# Mutations in a minibinder against bacterial hypoxanthine phosphoribosyltransferase

Target, bacterial hypoxanthine phosphoribosyltransferase: MQDDVAKVLVSEEEIEKKCKELAQQIEADYQKKGQVPIIVGLLKGSVPFMAELIKYFTFDCEIDFMKVSSYEGTRSIGDVRIDMDMTLSTKGRPILLVEDIIDTGRTLVSVKKMFKNKGATDVKVVSLLDKPSRRTFDINADYVGFSVPDEFVVGYGLDYNQKYRNLPYIGVLKPEIYED

Starting binder, 69 residues: MKKKEKLIKEIEELEKALQKYLRLFKKGKIAFSGIISKNPKVREEKIEALEMFVNIIIRKIKKKKKELQ

Predicted starting complex, target first:
């Protein structure tokens, strides 16, 4: 499994330090507003990042999960299919959405729109990784861990064919693994 | 010596994080309503997410304790 990785982009220690910094920034922003968000993780890739991030929070936050996938119909741009919705009500609540990576921004546009339609008072996004070279929608996360180049990244929850999620770092997958 | 003291402190912080998650779970602050869902796919996926949360912390604690010997 590690033999399939060409190089390490972000080490475990770097991720842990960043998560502490992000958590402090996020908590301060919510405390300034007197708010406690529902923290929503997108399954399954965001879970390792979410687990590291939340352990640095001092407020009692609510946690939920949802699972979305791409919609392949000829319908509106940015639509996603909800494979598993969260169970907590979002009406009148601030939402902190946790993502593993934002590349095109498609999922982010659709999910933020969905939360607004369900009556969320605010929707903020924290993403471990940002791949701005792949952006096709005019949208950004509110908090970003690391910006990565246009390479195939795995680890810390990010997978290829359900593999590599458990790597404790972010690495670049060798092209021969995913091409052809 | 300084490496050993750092590891002990890191283990203590991880153990506190684990207790924090257990407290949040007991208080119902981690939404497990899908665990009691009659939809078995929703129940299975929520349980899996919870197991990932806990196991990440446990694995880090075990690794650091092994480094201490």
């Amino acid at each position: 499994m590690q033999d399939d990785v060409a190089k390490v982009l972000v080490s475990e220690e770097e991720i842990e330090k960043k998560c502490k910094e992000l958590a402090q920034q996020i908590e301060a922003d919510y405390q300034k507003k007197g708010q406690v968000p529902i923290i929503v993780g997108l399954l399954k890739g965001s879970v390792p990042f979410m687990a590291e991030l939340i352990k640095y929070f001092t407020f009692d936050c609510e946690i939920d999960f949802m699972k979305v996938s791409s919609y392949e119909g000829t319908r509106s741009i940015g639509d996603v299919r909800i494979d598993m919705d969260m169970t907590l009500s979002t009406k009148g609540r601030p939402i902190l959405l946790v993502e593993d990576i934002i590349d095109t921004g498609r999922t982010l546009v659709s999910v933020k729109k969905m939360f607004k339609n369900k009556g969320a008072t605010d929707v903020k996004v924290v993403s471990l990784l940002d791949k701005p070279s792949r952006r096709t929608f005019d949208i950004n996360a509110d908090y970003v861990g690391f910006s990565v180049p246009d390479e195939f990244v795995v680890g810390y929850g990010l997978d290829y064919n359900q593999k590599y999620r458990n790597l404790p770092y972010i690495g670049v997958l060798k092209p021969e693994i995913y091409e052809d | 010596m300084k490496k050993k003291e750092k590891l002990i402190k890191e283990i203590e912080e991880l153990e506190k994080a684990l207790q924090k998650y257990l407290r949040l779970f007991k208080k119902g602050k981690i939404a497990f309503s899908g665990i009691i869902s009659k939809n078995p796919k929703v129940r299975e996926e929520k349980i899996e997410a919870l197991e990932m949360f806990v196991n990440i912390i446990i694995r880090k604690i075990k690794k650091k304790k092994k480094e201490l010997q």

The site centers on a hydrophobic patch of the target, formed by helical residues V47, P48, M50, A51 and I54 and strand residues I63 and F65. Charged residues border it, including E12, E16, K44, E52, K55, D60 and D64, along with a stretch from M84 to L88. The starting binder lays helix 3 across the patch, with helix 1 beside target I54 and K55 and helix 2 beside target I63 and T87. All structures and binding effects described here are computed, not measured.

## Variant 1: A49→L

Predicted affinity for A49→L declines from that of the running best, here the starting design. Binder A49, on helix 3, rests against target F65. Leucine keeps the position hydrophobic but reaches considerably farther, and may be too long for the space. The variant cannot be placed reliably on the target, so crowding remains an inference. Alanine is retained.

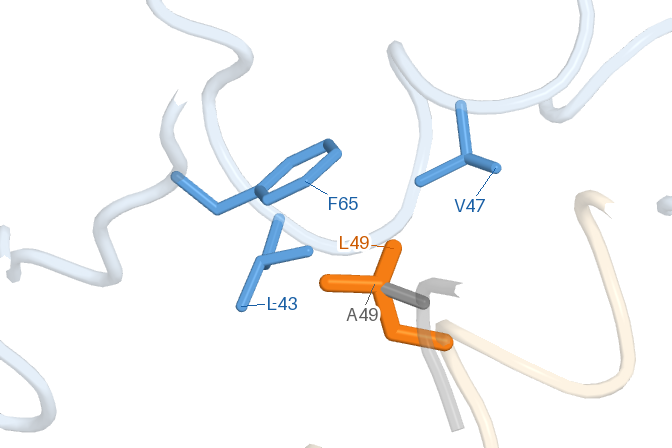
A49→L is shown with the old side chain in gray, the new one in orange and target L43, V47 and F65 in blue. In every panel, a dashed line is a polar contact in that particular model; the description keeps to bonds found in a majority of the models.

## Variant 2: K60→Y

With K60→Y on the binder, computed affinity decreases relative to the running best. Binder K60, on helix 3, forms salt bridges with target E16 and E52, although it also lies near the like charge of target K55. Tyrosine removes attraction and repulsion together. Its own contacts are uncertain, but the result suggests that the salt bridges are worth more than relief from the repulsion. Lysine stays.

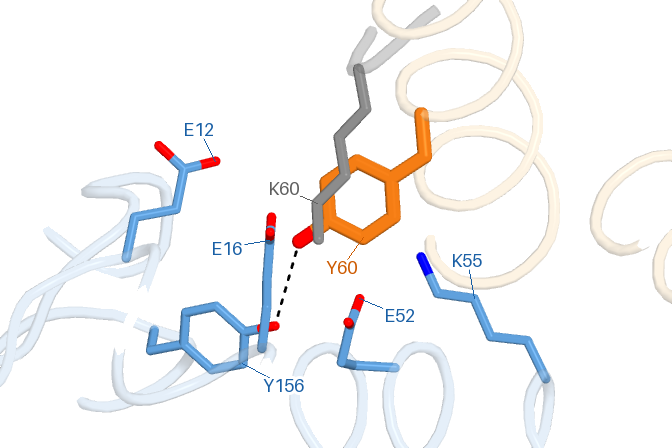
K60→Y is shown with target E12, E16, E52, K55 and Y156.

## Variant 3: F53→N

By the model's reckoning, the F53→N variant is a weaker binder than the running best. Binder F53 projects from helix 3 into the middle of the patch, touching target V47, M50, A51, I54 and F65. Asparagine is smaller and polar, so it would probably cover less of this surface and find few partners for its amide. No dependable bound structure emerges, and the mutation is dropped.

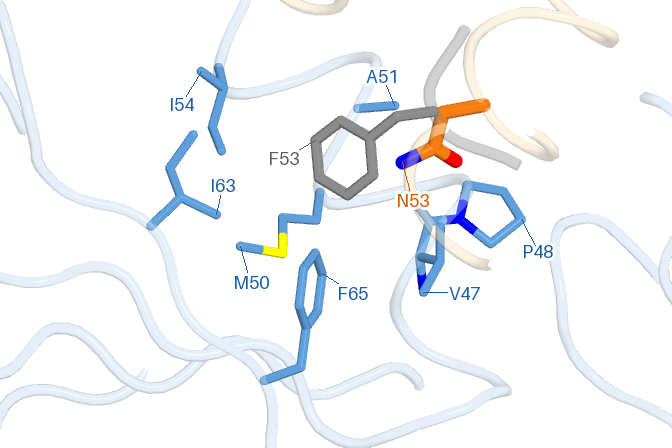
F53→N is overlaid on the earlier design's pose, near target V47, M50, A51, I54 and F65.

## Variant 4: A17→D/K46→V/A49→Y

With A17→D/K46→V/A49→Y in place, the binder is predicted to underperform the running best. Beforehand, binder A17 on helix 1 touches target K55, binder K46 on helix 3 pairs with target D64 and lies against M84, and binder A49 meets target F65.

The new contacts are unresolved. Valine cannot keep the salt bridge, and tyrosine may crowd position 49, as proposed for leucine. Aspartate could attract the target lysine but is costly to shield from water. These effects cannot be separated, and none of the mutations is kept.

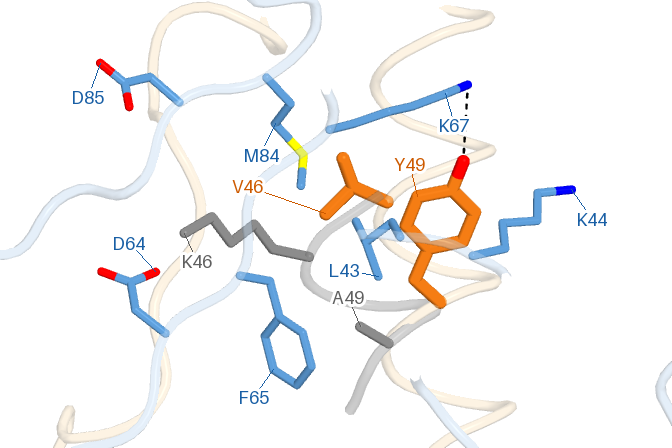
A49→Y and K46→V are shown with target residues including L43, D64, F65 and M84.

## Variant 5: L24→R/E45→Q/F53→L

With L24→R/E45→Q/F53→L in place, modelled engagement of the target is worse than for the running best. In that design, binder L24 on helix 1 leans on target D60, binder E45 on helix 3 forms a salt bridge with target K67, and binder F53 covers the patch.

Arginine brings charge to a nonpolar position, glutamine gives up an ion pair, and leucine offers less surface than a phenyl ring. Any of these could contribute, and the variant's placement is too uncertain to decide among them. It is set aside.

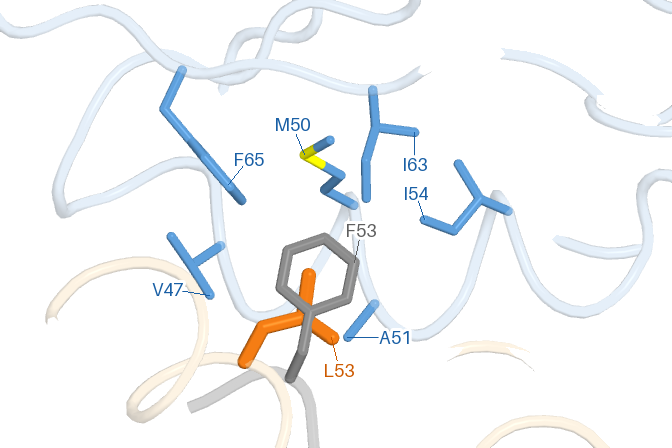
F53→L is shown with target V47, M50, A51, I54, I63 and F65.

## Variant 6: L14→M/V42→A/F53→N/K63→T

After L14→M/V42→A/F53→N/K63→T, the binder is expected to lose affinity relative to the running best. Binder L14 on helix 1 only grazes target K55. On helix 3, V42 contacts target M84, F53 occupies the patch, and K63 pairs with target E12.

No clear binding mode is found. F53→N is unfavorable alone and could account for the decline, although shortening residue 42 and neutralizing residue 63 may add to it. The running best is unchanged.

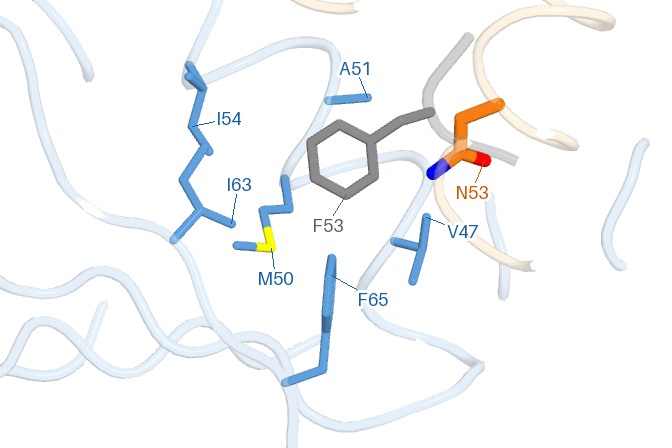
F53→N is shown with the variant superimposed on the earlier pose, among target V47, M50, A51, I54, I63 and F65.

## Variant 7: A31→I/E45→D/K60→Y

Predicted affinity for A31→I/E45→D/K60→Y falls below that of the running best. Binder A31 on helix 2 shares a backbone hydrogen bond with target I63 and fits against D64 and L88. Binder E45 pairs with target K67, and binder K60 with target E16 and E52.

Isoleucine adds bulk where the backbones approach, while aspartate keeps its charge on a shorter arm. Neither effect can be judged without a trustworthy pose, and K60→Y, already unfavorable alone, may be sufficient explanation. The variant is discarded.

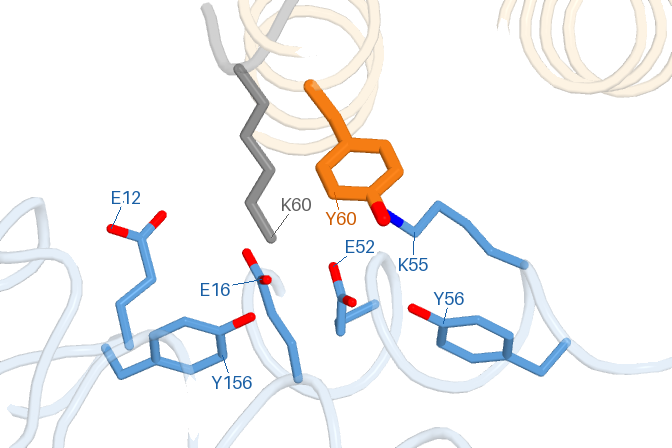
K60→Y is shown with target E12, E16, E52, K55, Y56 and Y156.

## Variant 8: I30→Y

With I30→Y on the binder, computed affinity increases relative to the running best. Binder I30 on helix 2 lies against target I63, whereas the tyrosine makes no persistent contact with the target, so local contacts do not explain the gain.

New packing appears on helix 1 instead, between binder Y21 and target A51 and between binder L24 and target I63. The mutation may act indirectly, by changing how the binder settles on the patch. This variant becomes the running best.

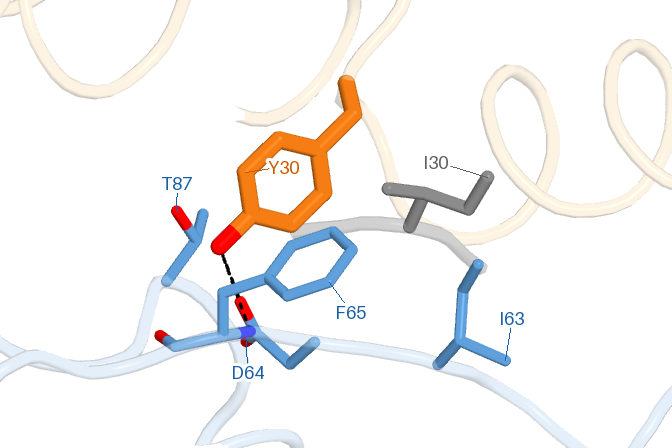
I30→Y is shown with the old binder laid onto the new pose, near target I63, D64, F65 and T87.

## Variant 9: F53→L

The model rates the F53→L variant a weaker binder than the running best. Binder F53 spans target V47, M50, A51, I54 and F65, while the leucine variant has no well-defined position on the target. Tested alone here, the mutation suggests that hydrophobicity is not sufficient and that the broad, flat ring fits the patch better. Phenylalanine is retained.

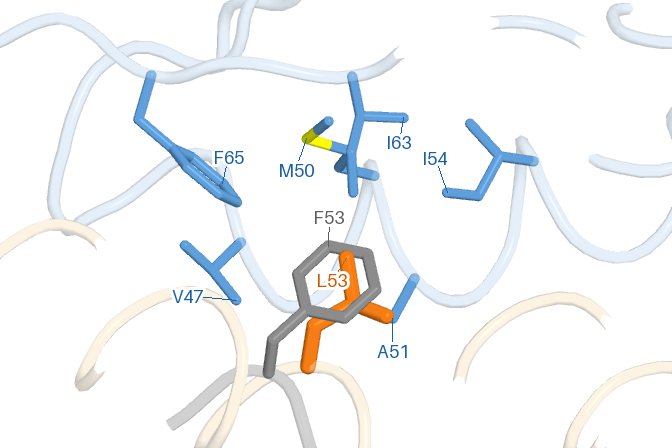
F53→L is shown beside target V47, M50, A51, I54, I63 and F65.

## Variant 10: Y30→I/S33→N/E45→I/K46→Y

With Y30→I/S33→N/E45→I/K46→Y in place, the binder is predicted to outperform the running best. On helix 2, position 30 reverts to isoleucine, and neither it nor position 33 holds a stable target contact before or after.

On helix 3, binder E45 pairs with target K67 and touches M84; isoleucine loses the salt bridge but packs against both L43 and M84. Binder K46 touches target M84 and, in the running best, hydrogen-bonds to T87. Tyrosine instead hydrogen-bonds to target D64 and the F65 backbone while lying against F65, M84 and T87. Elsewhere, binder E48 gains packing with target K44, and binder A49 loses it with target L43.

Tyrosine's ring and hydroxyl plausibly suit this partly polar edge, although no single mutation can be credited. All four are carried forward.

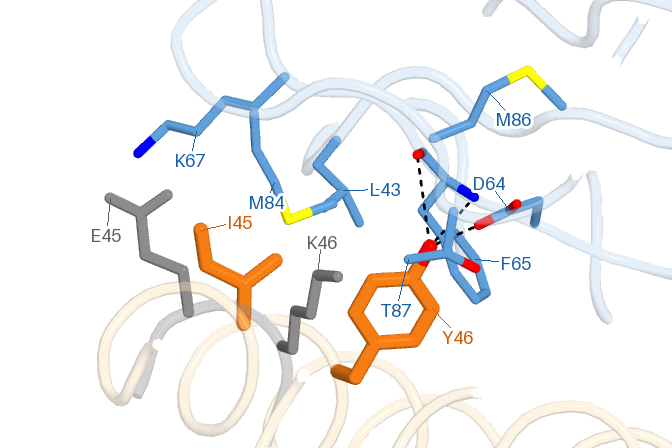
K46→Y and E45→I are shown with target residues including L43, D64, F65, K67, M84 and T87.

## Variant 11: A49→V

With A49→V in place, the target is engaged far better in the model than by the running best. Binder A49 touches only target F65, whereas valine also reaches L43. Binder Y46 loses its packing against target F65 in this structure.

Valine branches close to the backbone and probably fills a shallow hydrophobic gap that leucine overshoots. The comparison is imperfect, because leucine is tested only with the original residues at 45 and 46. Valine joins the running best.

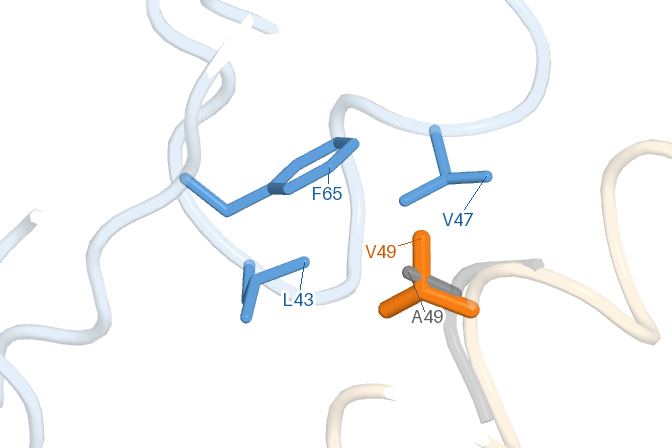
A49→V is shown with target L43, V47 and F65.

## Variant 12: L24→E

After L24→E, the binder is expected to show a large loss in affinity relative to the running best. Binder L24 now sits against target I63. Glutamate would bring a carboxylate to that nonpolar side chain, probably shedding water without gaining a compensating partner. The variant yields no convincing complex in which to check this, and leucine stays.

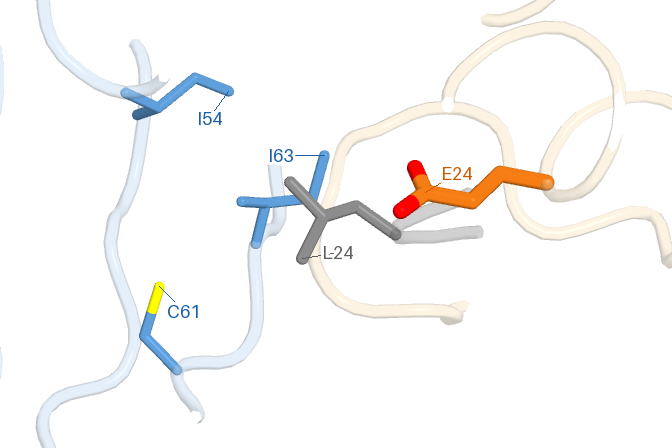
L24→E is overlaid on the earlier design's pose, next to target I54, C61 and I63.

## Variant 13: A17→E/I30→R/M52→F

Predicted affinity for A17→E/I30→R/M52→F declines steeply from that of the running best. In that design, binder A17 touches target K55, binder I30 now contacts target D64, T87 and L88, and binder M52 on helix 3 rests on target V47.

The mutations put long, charged side chains at two packing positions and replace flexible methionine with a rigid ring. Nearby opposite charges on the target apparently do not rescue the combination. With the bound geometry undetermined, the loss cannot be assigned to one change, and none is kept.

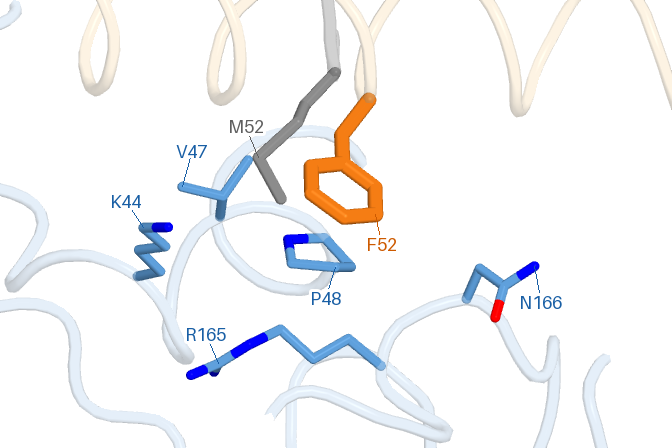
M52→F is shown with target K44, V47, P48, R165 and N166.

## Variant 14: F53→L

With F53→L on the binder, computed affinity decreases sharply relative to the running best. Binder F53 here contacts target V47, M50, A51 and F65, and the leucine variant again lacks a reliable placement. The new packing at binder positions 45, 46 and 49 does not appear to make the ring dispensable. Phenylalanine remains.

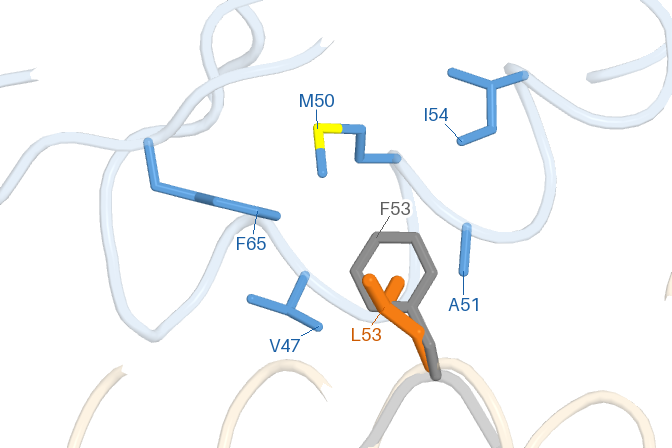
F53→L is shown with target V47, M50, A51, I54 and F65.

## Variant 15: K20→D/A31→F/F32→V

By the model's reckoning, the K20→D/A31→F/F32→V variant is a stronger binder than the running best. Binder K20 on helix 1 hydrogen-bonds to the backbone of target I54, K55 and F57, whereas aspartate has no lasting contact. Positions 31 and 32 on helix 2 make no consistent target contact in either design.

Their neighbors do gain packing: binder K29 and N33 against target T87, and binder I30 against target I63. Binder E48 loses packing with target K44. Helix 2 may settle in a way that outweighs the lost hydrogen bonds, but the mutated residues' own contacts do not explain the gain. All three mutations are kept.

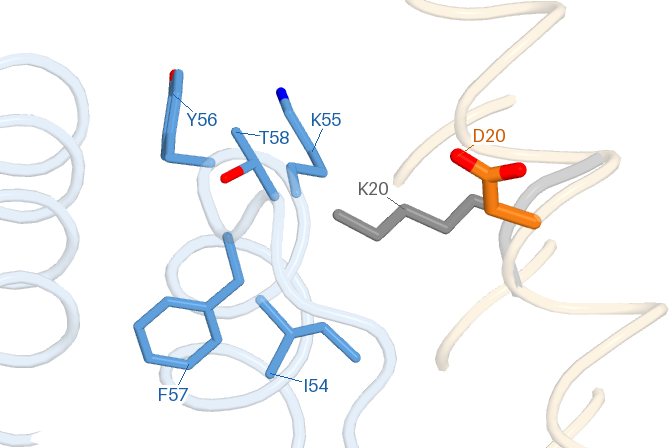
K20→D is shown with target I54, K55, Y56, F57 and T58.

## Final design

Variant 15 is the overall best and is predicted to bind far better than the starting design, from which it differs by K20→D/A31→F/F32→V/S33→N/E45→I/K46→Y/A49→V.

Final binder: MKKKEKLIKEIEELEKALQDYLRLFKKGKIFVNGIISKNPKVREIYIEVLEMFVNIIIRKIKKKKKELQ

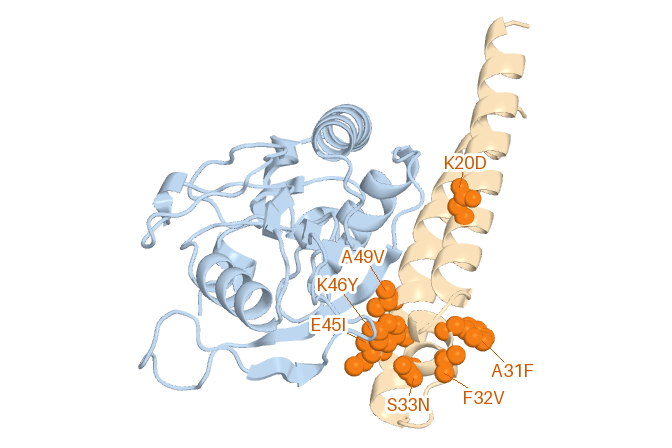
The final complex is shown with the target in pale blue, the binder in pale orange and side chains that differ from the start as orange spheres.

## What this target wants from a binder

The predictions favor closely fitted hydrophobic side chains on helix 3: phenylalanine at 53 over target V47, M50, A51 and F65, and compact valine at 49 against target L43, V47 and F65. On helix 1, they favor nonpolar leucine at 24 beside target I63. At the acidic border, they favor lysine at 60, which in the final design pairs with target E12, E16 and E52. Single mutations support each of these preferences.

Isoleucine at 45 and tyrosine at 46 are favored as part of a group, with both packing against target M84 and the tyrosine hydrogen-bonding to D64. In the final model, binder Y21, I30, M52 and I56 extend coverage of the patch, while salt bridges link binder K27 to target D60, binder E48 to target K44, and binder R59 and K63 to target E12.

The predictions argue against replacing the ring at 53 with asparagine or leucine, placing an acid at 24, or exchanging the charge at 60 for tyrosine. On evidence from the starting design only, they also disfavor side chains longer than valine at 49.